# Antibody Fv replacements against Cx9C motif-containing protein 4

The target was mitochondrial Cx9C motif-containing protein 4 from Agaricomycetes incertae sedis.

Target sequence: MSQGTPKPSEPPCQAEACALQACLNKNTYSPDKCDQHLRKLYKCCQSMYDSTDGKGESTACPMQSVVLRWLKTHGESP

Starting Fv: VH: EVQLVESGGGLVQPGGSLRLSCAASGFKFTYQSMHWVRQAPGKGLEWVGWIAPVIEKTNYADSVKGRFTISADTSKNTAYLQMNSLRAEDTAVYYCARGFLLTFSRNPTVTPGDYWGQGTLVTVSS VL: DIQMTQSPSSLSASVGDRVTITCRASQDISDSLAWYQQKPGKAPKLLIYSADKLQSGVPSRFSGSGSGTDFTLTISSLQPEDFATYYCQQYDSWPLTFGQGTKVEIK

Predicted structure:
């Protein structure tokens, strides 16, 4: 049995959420400059929900319905 | 240009109900949230509550919890304040104010309001 | 709830004076502090956010400082159009709360 090194102390997608927050802090009233970071976060959140059959949770992610709705309206287009 | 227009104010008896609207133009609700703030005649500002439709979250001041409900219709770019069980101390000009999210998580952080409507007066009197 | 206390409640000053208004939070709010200007019959206007960041379109004579619990709004050279009531607001914790206001009158 190999000992993996899990990251149990960091919620899924925390790095992506921190990057978005840093961008939004710099662009507080111009958040459209941070769309790329939001897309990365929500793609990470969708991957977490997919791999857990919708049952996973992270404080870095909103509810799955929110992520799905956003990705549909902002698909794979930038 | 960003515009916020409140409507639905008027005279109502204690115990009554009233629904305010805040119609927004010049922006989409992607990153935005909406504050409701009131000001009793001759008094200071009091935050009432807030909604972020994009993450399906609301929050309320203790003075209105259980009586007021904030909702939004993103297809109409409009936020609503449903006020029930109204009391004399709810008499105020009610403003809506645009805000933004600084996080898109379950426990969001927010900005102050950068654009405000001109307000709508609610008078609760016998 | 975080209580916000402004000082003074009112002041009178002449055009050209340096005006300072303070705001104290009942607990540490980091830099999550905004300043608003409100003229009679009008909606509030955002002046300062994040304690010291000037909102777009606000004259540079307005500045903010502070962190933690003690915050200051400064008007470096008071102008006739600055006759208004000023409010601070914390947005660190729910519920968001305003100070009681400071009325600035011009002699």
């Amino acid at each position: 049995m190999s000992q993996g090194t899990p990251k149990p102390s960091e919620p899924p997608c925390q790095a992506e959420a921190c990057a978005l927050q840093a961008c939004l802090n710099k662009n507080t009233y111009s958040p459209d400059k941070c769309d790329q970071h939001l897309r990365k976060l929500y793609k990470c959140c969708q991957s977490m929900y997919d791999s857990t059959d919708g049952k996973g949770e992270s404080t870095a992610c909103p509810m799955q319905s929110v992520v799905l709705r956003w990705l549909k309206t902002h698909g794979e287009s930038p | 240009e960003v515009q916020l227009v409140e409507s639905g104010g008027g005279l109502v008896q204690p115990g009554g109900s009233l629904r305010l609207s805040c119609a927004a133009s010049g922006f989409k609700f992607t990153y935005q949230s909406m504050h409701w703030v009131r000001q009793a005649p001759g008094k200071g500002l009091e935050w009432v509550g807030w909604i972020a439709p994009v993450i399906e979250k609301t929050n309320y001041a203790d003075s209105v919890k259980g009586r007021f409900t904030i909702s939004a219709d993103t297809s109409k770019n409009t936020a609503y304040l449903q006020m029930n069980s109204l009391r004399a101390e709810d008499t105020a000009v009610y403003y809506c104010a645009r805000g933004f999210l600084l996080t898109f998580s379950r426990n969001p952080t927010v900005t102050p309001g950068d654009y405000w409507g001109q307000g709508t007066l609610v008078t609760v009197s016998s | 709830d975080i209580q916000m206390t402004q000082s003074p409640s009112s002041l009178s000053a002449s055009v050209g004076d340096r005006v300072t208004i303070t705001c104290r939070a009942s607990q540490d709010i980091s830099d999550s502090l905004a300043w608003y200007q409100q003229k009679p019959g009008k909606a509030p206007k955002l002046l300062i956010y994040s304690a010291d960041k000037l909102q777009s379109g606000v004259p540079s004579r307005f500045s903010g400082s502070g962190s933690g619990t003690d915050f200051t709004l400064t008007i470096s050279s008071l102008q006739p159009e600055d006759f208004a009531t000023y409010y601070c607001q914390q947005y660190d914790s729910w519920p968001l709360t305003f100070g009681q206001g400071t009325k600035v009158e011009i002699k």

All structures were predicted, and the binding outcomes were computed from them rather than measured.

## CDR-H3 and the target loops

The first mutant carried heavy-chain Pro112Leu/Asp114Tyr (each chain is numbered sequentially). Pro112 had made a backbone hydrogen bond to target Tyr29, against which Asp114 rested. With these replacements, binding was predicted to weaken greatly, and the starting design remained the baseline. No reliable pose emerged; the larger side chains may have crowded Tyr29.

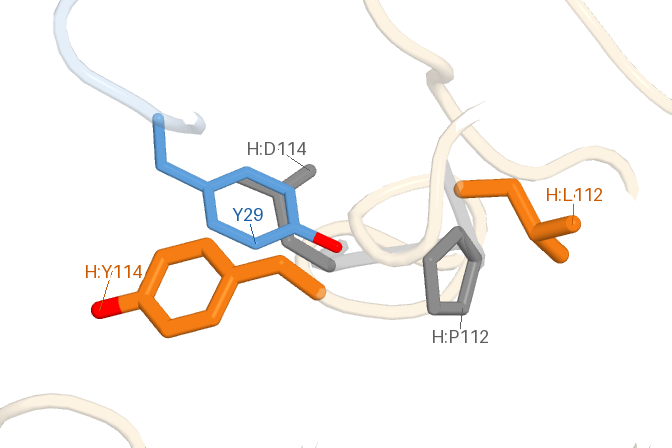
Heavy-chain Pro112Leu/Asp114Tyr overlaid on the earlier pose near target Tyr29, with old side chains gray, new ones orange and the target blue. Here and below, any dashes link polar atoms that lie close in one sampled model; the discussion ignores those that don't recur across predictions.

Heavy-chain Phe100Val/Arg106Gln replaced a ring lying against target Tyr29 and Pro31 and an arginine hydrogen-bonded to target Tyr49. Modelled binding rose, and this mutant became the baseline. Val100 kept the ring's partners, suggesting that a smaller hydrophobe sufficed. Gln106 met target Pro62, and heavy-chain Tyr31 gained a hydrogen bond to the backbone of target Cys34. Neither replacement could be credited alone.

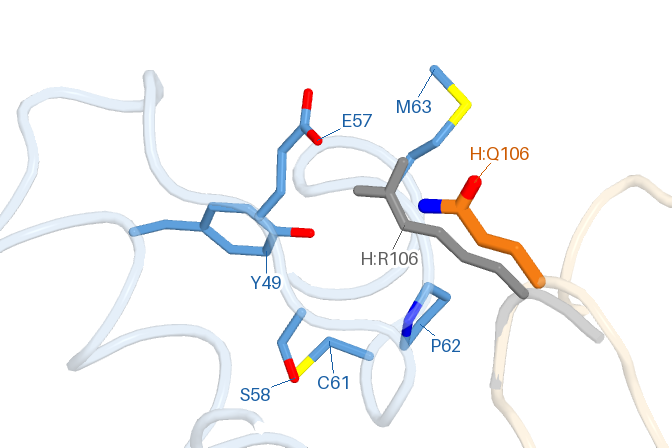
Heavy-chain Arg106Gln with target Tyr49, Pro62 and Met63.

## CDR-H1 and the helix around target Asp35

Heavy-chain Tyr31Glu/Asp114Glu came next. Tyr31 had touched target Leu24, Pro31, Asp35 and Leu38, hydrogen-bonding to Asp35 and the Cys34–Asp35 backbone, while Asp114 adjoined target Tyr29. The mutant was a worse predicted binder than the baseline. Glu114 retained Tyr29, but Glu31 bonded to target His74 instead, and heavy-chain Leu102 lost Leu24. A carboxylate probably suited the partly hydrophobic, partly acidic Tyr31 site poorly.

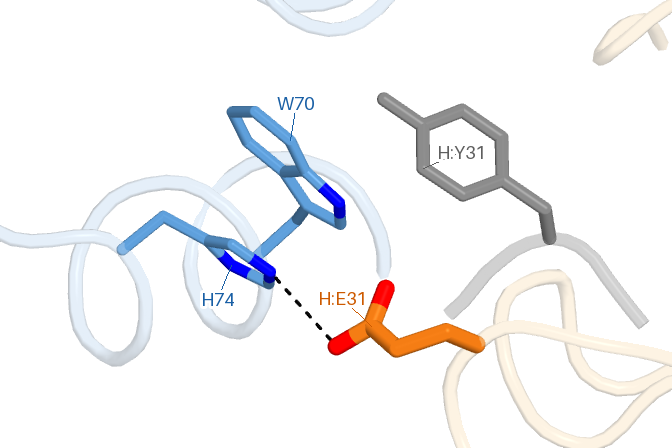
Heavy-chain Tyr31Glu near target Trp70 and His74, with the old binder overlaid on the new pose.

Heavy-chain Tyr31Arg/Leu102Val altered the same tyrosine and the leucine contacting target Leu24. The model suggested looser binding than the baseline and gave no dependable pose. Any attraction between arginine and target Asp35 apparently failed to offset the lost ring and shortened leucine.

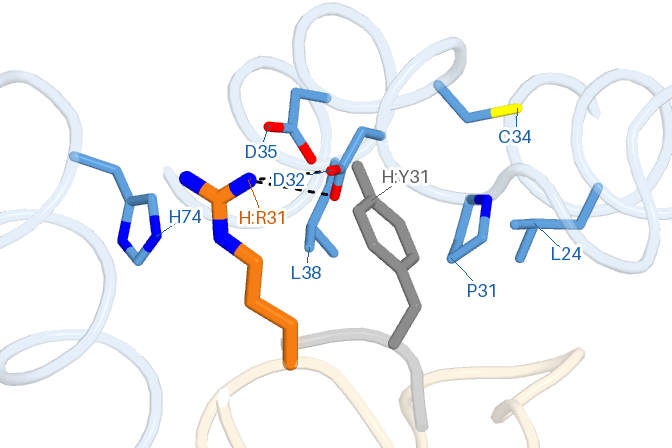
Heavy-chain Tyr31Arg with target Leu24, Pro31, Asp32, Asp35 and Leu38.

Heavy-chain Tyr31Lys/Leu102Tyr revisited those contacts with target Asp35 and Leu24. With this pair applied, binding was expected to weaken. The pose was again uncertain, although the result hinted that a flexible cation could not substitute for tyrosine at position 31.

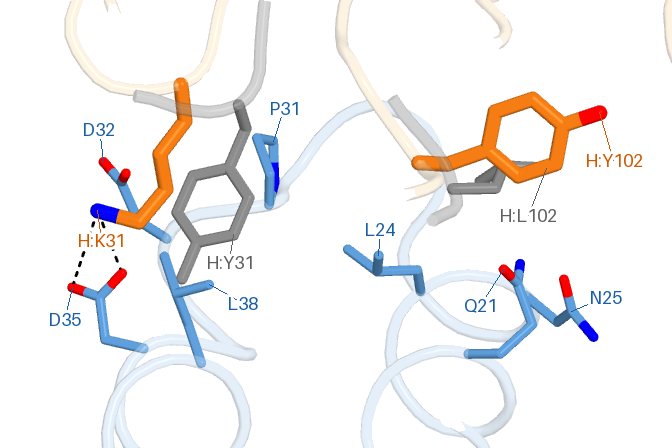
Heavy-chain Tyr31Lys/Leu102Tyr with target Gln21, Leu24, Pro31 and Asp35.

## CDR-H2, the light-chain framework and the CDR-H3 base

Heavy-chain Ile55Tyr was combined with light-chain Tyr49Ile. Ile55 had grazed target Tyr42, Pro62 and Val66, whereas the light-chain tyrosine lay against target Thr28 and Tyr29. Binding dropped, according to the model, and the Fv could not be placed reliably. Lost aromatic packing or added bulk in CDR-H2 could have been responsible.

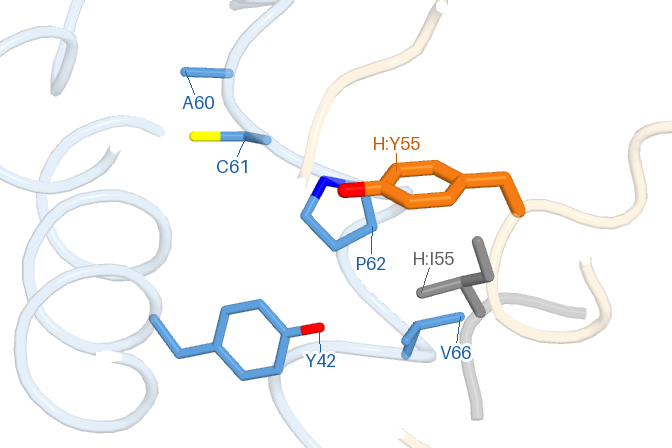
Heavy-chain Ile55Tyr with target Tyr42, Pro62 and Val66.

Heavy-chain Gly113Phe added a ring where glycine had made no consistent target contact. This mutant was a better predicted binder and became the baseline. Phe113 only brushed target Tyr29, and heavy-chain Tyr31 lost its bond to target Cys34, so the contacts did not explain the gain.

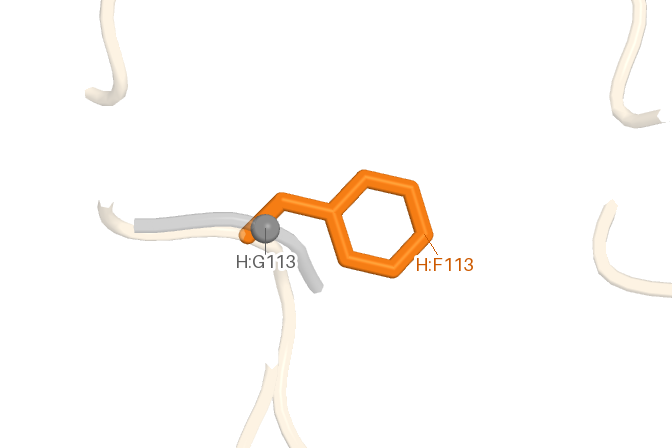
Heavy-chain Gly113Phe, with no target residue near enough to be drawn.

## The hydrophobic patch around target Leu38

Heavy-chain Phe104Tyr added a hydroxyl to a ring seated among target Leu20, Leu24, Leu38 and Tyr42. The modelled complex indicated looser binding than the baseline. Tyr104 kept these partners except Leu24. A polar group was probably costly to accommodate in such hydrophobic surroundings.

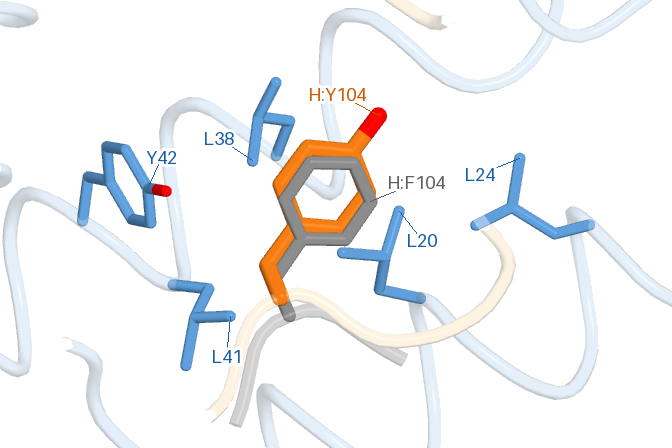
Heavy-chain Phe104Tyr with target Leu20, Leu24, Leu38, Leu41 and Tyr42.

Heavy-chain Tyr31Leu/Thr103Ser changed the tyrosine bonded to target Asp35 and the threonine touching target Gln21. With both in place, binding was predicted to weaken. Leu31 preserved much of the hydrophobic packing but made no hydrogen bonds, and Ser103 had no stable contact. Heavy-chain Val54 gained target Tyr42, while heavy-chain Phe104 and Ser105 lost target Leu24 and Ala60, respectively. Hydrophobicity alone seemed insufficient at position 31, though the missing threonine methyl may also have mattered.

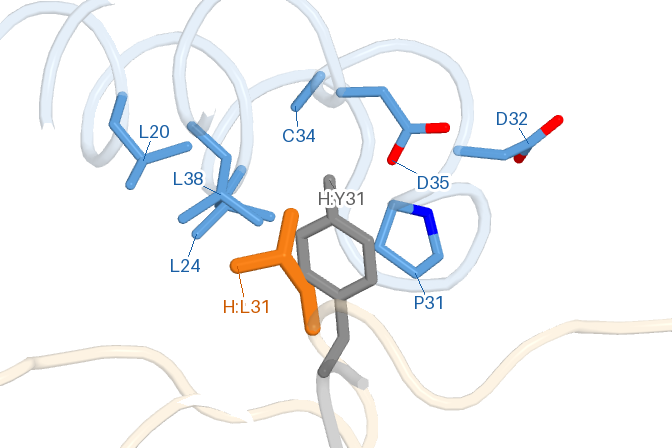
Heavy-chain Tyr31Leu with target Leu24, Pro31, Cys34, Asp35 and Leu38.

## The loops around target Tyr29 and Ala60

Heavy-chain Val100Gly was paired with light-chain Tyr49Trp. Both original residues had contacted target Tyr29, the valine also reaching target Pro31 and the tyrosine target Thr28. Computed binding fell sharply, with no trustworthy pose. Glycine may have left a cavity, or tryptophan may have been too large.

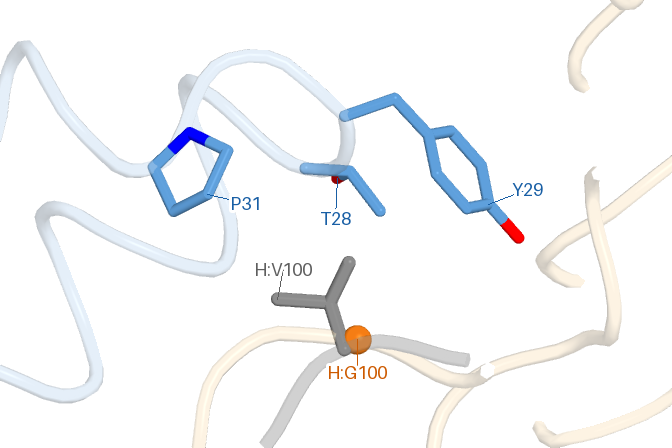
Heavy-chain Val100Gly overlaid on the earlier pose, with target Thr28, Tyr29 and Pro31.

Heavy-chain Lys57Ile/Pro112Gly replaced a lysine without persistent target contact and the proline whose backbone bonded to target Tyr29. The mutant was predicted to bind better and became the baseline. Ile57 remained unengaged, and Gly112 kept the backbone bond. Heavy-chain Ile55 now packed against target Val66 and heavy-chain Gln106 against target Pro62 and Met63, although heavy-chain Phe104 lost target Leu24. Glycine may have let the loop settle differently, but its contribution was not isolated.

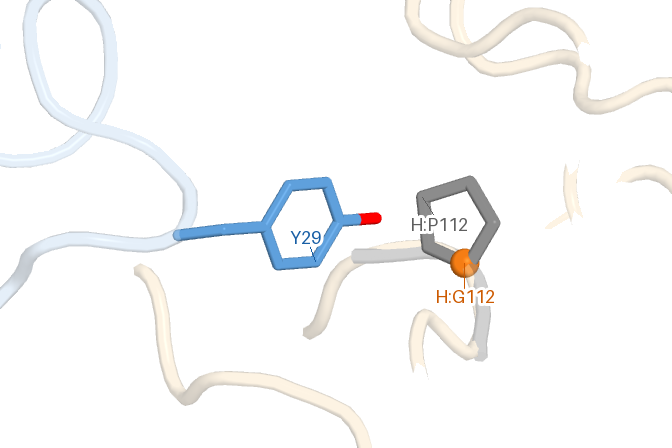
Heavy-chain Pro112Gly with target Tyr29.

Heavy-chain Ser105Arg and light-chain Tyr49Leu were introduced together. The serine had rested on target Ala60, and the tyrosine on target Thr28 and Tyr29. Modelling suggested much looser binding than the baseline and left the pose unresolved. The loss fitted a preference for tyrosine at light-chain position 49, although arginine's bulk could have contributed.

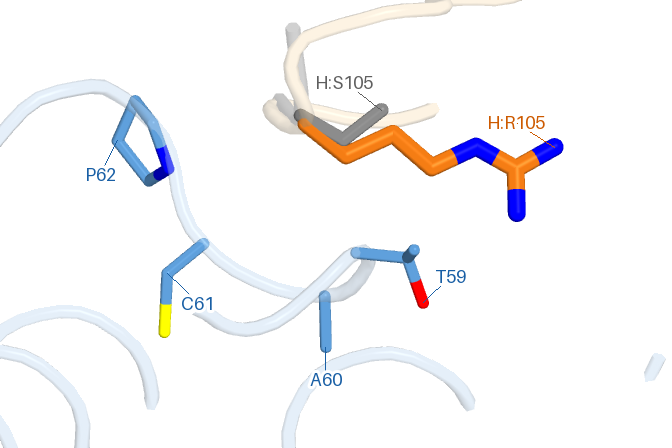
Heavy-chain Ser105Arg with target Thr59, Ala60, Cys61 and Pro62.

Heavy-chain Thr111Arg changed another neighbour of target Thr28 and Tyr29. With this replacement alone, binding was expected to weaken substantially. No reliable contacts could be assigned, but a long, charged side chain probably did not fit where the compact threonine had sat.

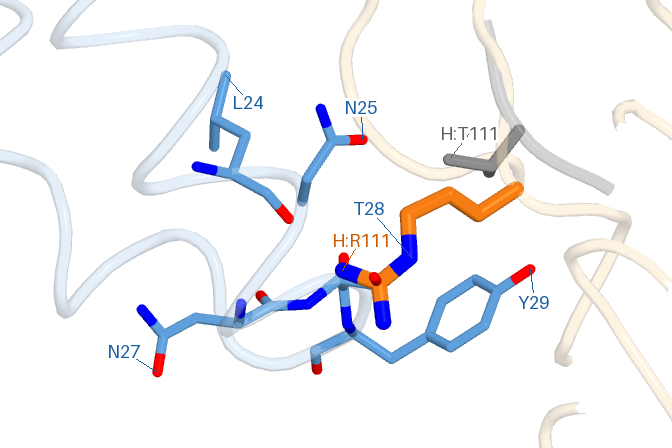
Heavy-chain Thr111Arg overlaid on the earlier pose, with target Asn25, Thr28 and Tyr29.

## The CDR-H1 and CDR-H2 rim

Heavy-chain Thr30Gly/Val54Thr altered marginal contacts: Thr30 had skimmed target Leu38 and Trp70, and Val54 target Tyr42, Val66 and Trp70. Binding rose in the model, making this mutant the baseline. Gly30 had no lasting contact, Thr54 lightly touched target Val66 and Arg69, and heavy-chain Phe104 recovered target Leu24. The benefit may have been indirect and could not be assigned to either replacement.

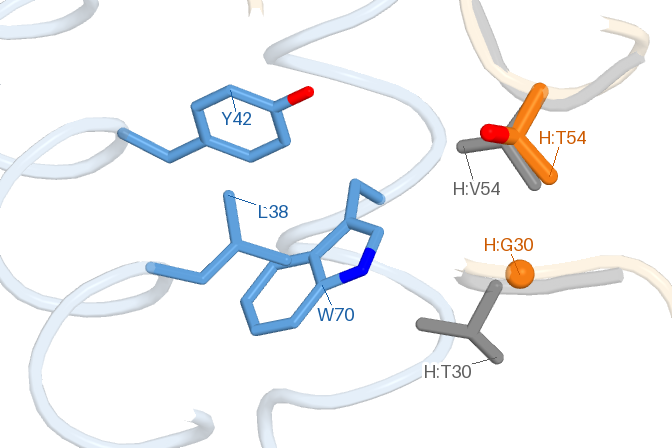
Heavy-chain Thr30Gly/Val54Thr with target Leu38, Tyr42 and Trp70.

## CDR-H3 beside target Leu24 and Ala60

Heavy-chain Leu101Val/Ser105Arg replaced a leucine that grazed target Leu24 and the serine against target Ala60. The mutant was a poorer predicted binder than the baseline. Val101 still grazed Leu24, and Arg105 reached target Thr59 as well as Ala60. However, heavy-chain Glu56 lost target Val66, and heavy-chain Gln106 lost target Pro62 and Met63, suggesting that arginine displaced neighbouring contacts.

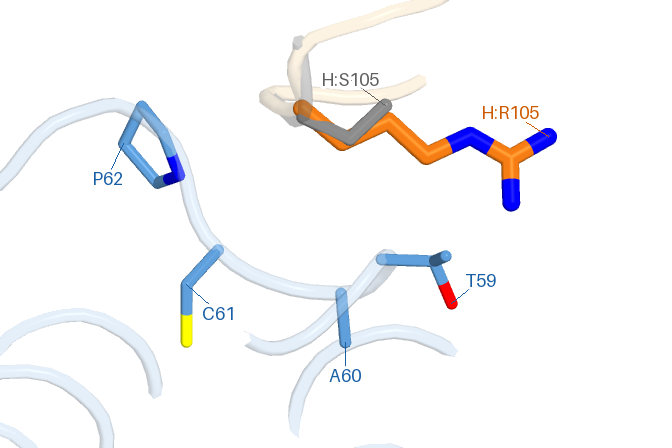
Heavy-chain Ser105Arg beside target Thr59 through Pro62.

Heavy-chain Leu101Ile/Ser105Asp changed the same neighbours of target Leu24 and Ala60. The modelled complex suggested roughly unchanged binding, and the baseline was retained. Both new residues kept their predecessors' contacts. Heavy-chain Glu56 again lost target Val66, but heavy-chain Gln106 held its partners, consistent with a short side chain fitting position 105 more easily.

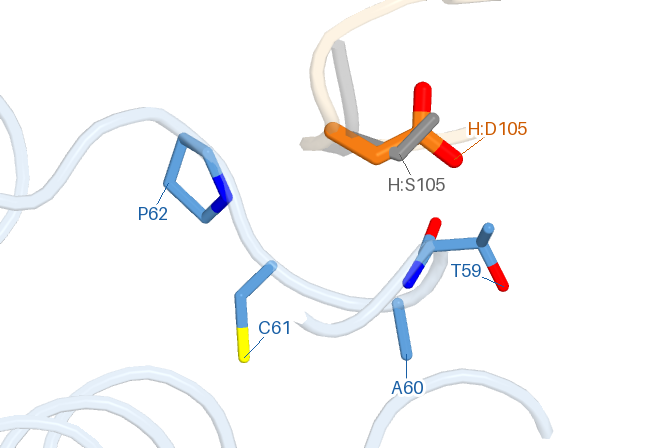
Heavy-chain Ser105Asp beside target Thr59 through Pro62.

## The whole interface

The best design carried heavy-chain Thr30Gly/Val54Thr/Lys57Ile/Phe100Val/Arg106Gln/Pro112Gly/Gly113Phe and an unchanged light chain. It was predicted to bind far better than the starting Fv, with a confidently modelled interface.

Final Fv: VH: EVQLVESGGGLVQPGGSLRLSCAASGFKFGYQSMHWVRQAPGKGLEWVGWIAPTIEITNYADSVKGRFTISADTSKNTAYLQMNSLRAEDTAVYYCARGVLLTFSQNPTVTGFDYWGQGTLVTVSS VL: DIQMTQSPSSLSASVGDRVTITCRASQDISDSLAWYQQKPGKAPKLLIYSADKLQSGVPSRFSGSGSGTDFTLTISSLQPEDFATYYCQQYDSWPLTFGQGTKVEIK

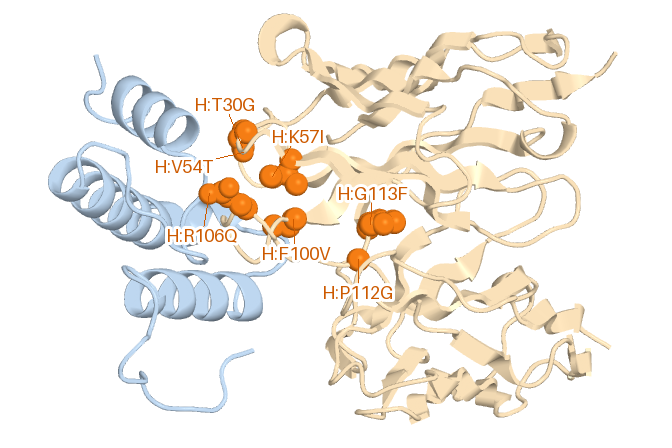
The final complex, with the target pale blue, the binder pale orange and side chains differing from the start as orange spheres.

On the target's helices, the predictions favored aromatic residues with distinct roles. Heavy-chain Tyr31 combined packing with hydrogen bonds to target Asp35, and every mutant placing a charged residue or leucine there fared worse, though each carried a second replacement. Heavy-chain position 104 preferred phenylalanine to tyrosine against target Leu20, Leu24, Leu38 and Tyr42, with heavy-chain Leu102 and Thr103 covering target Leu24 and Gln21 alongside.

Around target Tyr29, the models favored compact heavy-chain Val100, Thr111 and Gly112, together with heavy-chain Phe113 and Asp114 and light-chain Leu46 and Tyr49. Elsewhere, they accepted serine or aspartate at heavy-chain position 105, with heavy-chain Gln106 against target Pro62 and Met63, heavy-chain Ile55 against target Val66, and heavy-chain Glu56 in a salt bridge with target Arg69.

The predictions argued most directly against heavy-chain Thr111Arg and Phe104Tyr. On the evidence of paired replacements only, they also disfavored heavy-chain Ser105Arg, Val100Gly and Pro112Leu/Asp114Tyr, and the loss of light-chain Tyr49.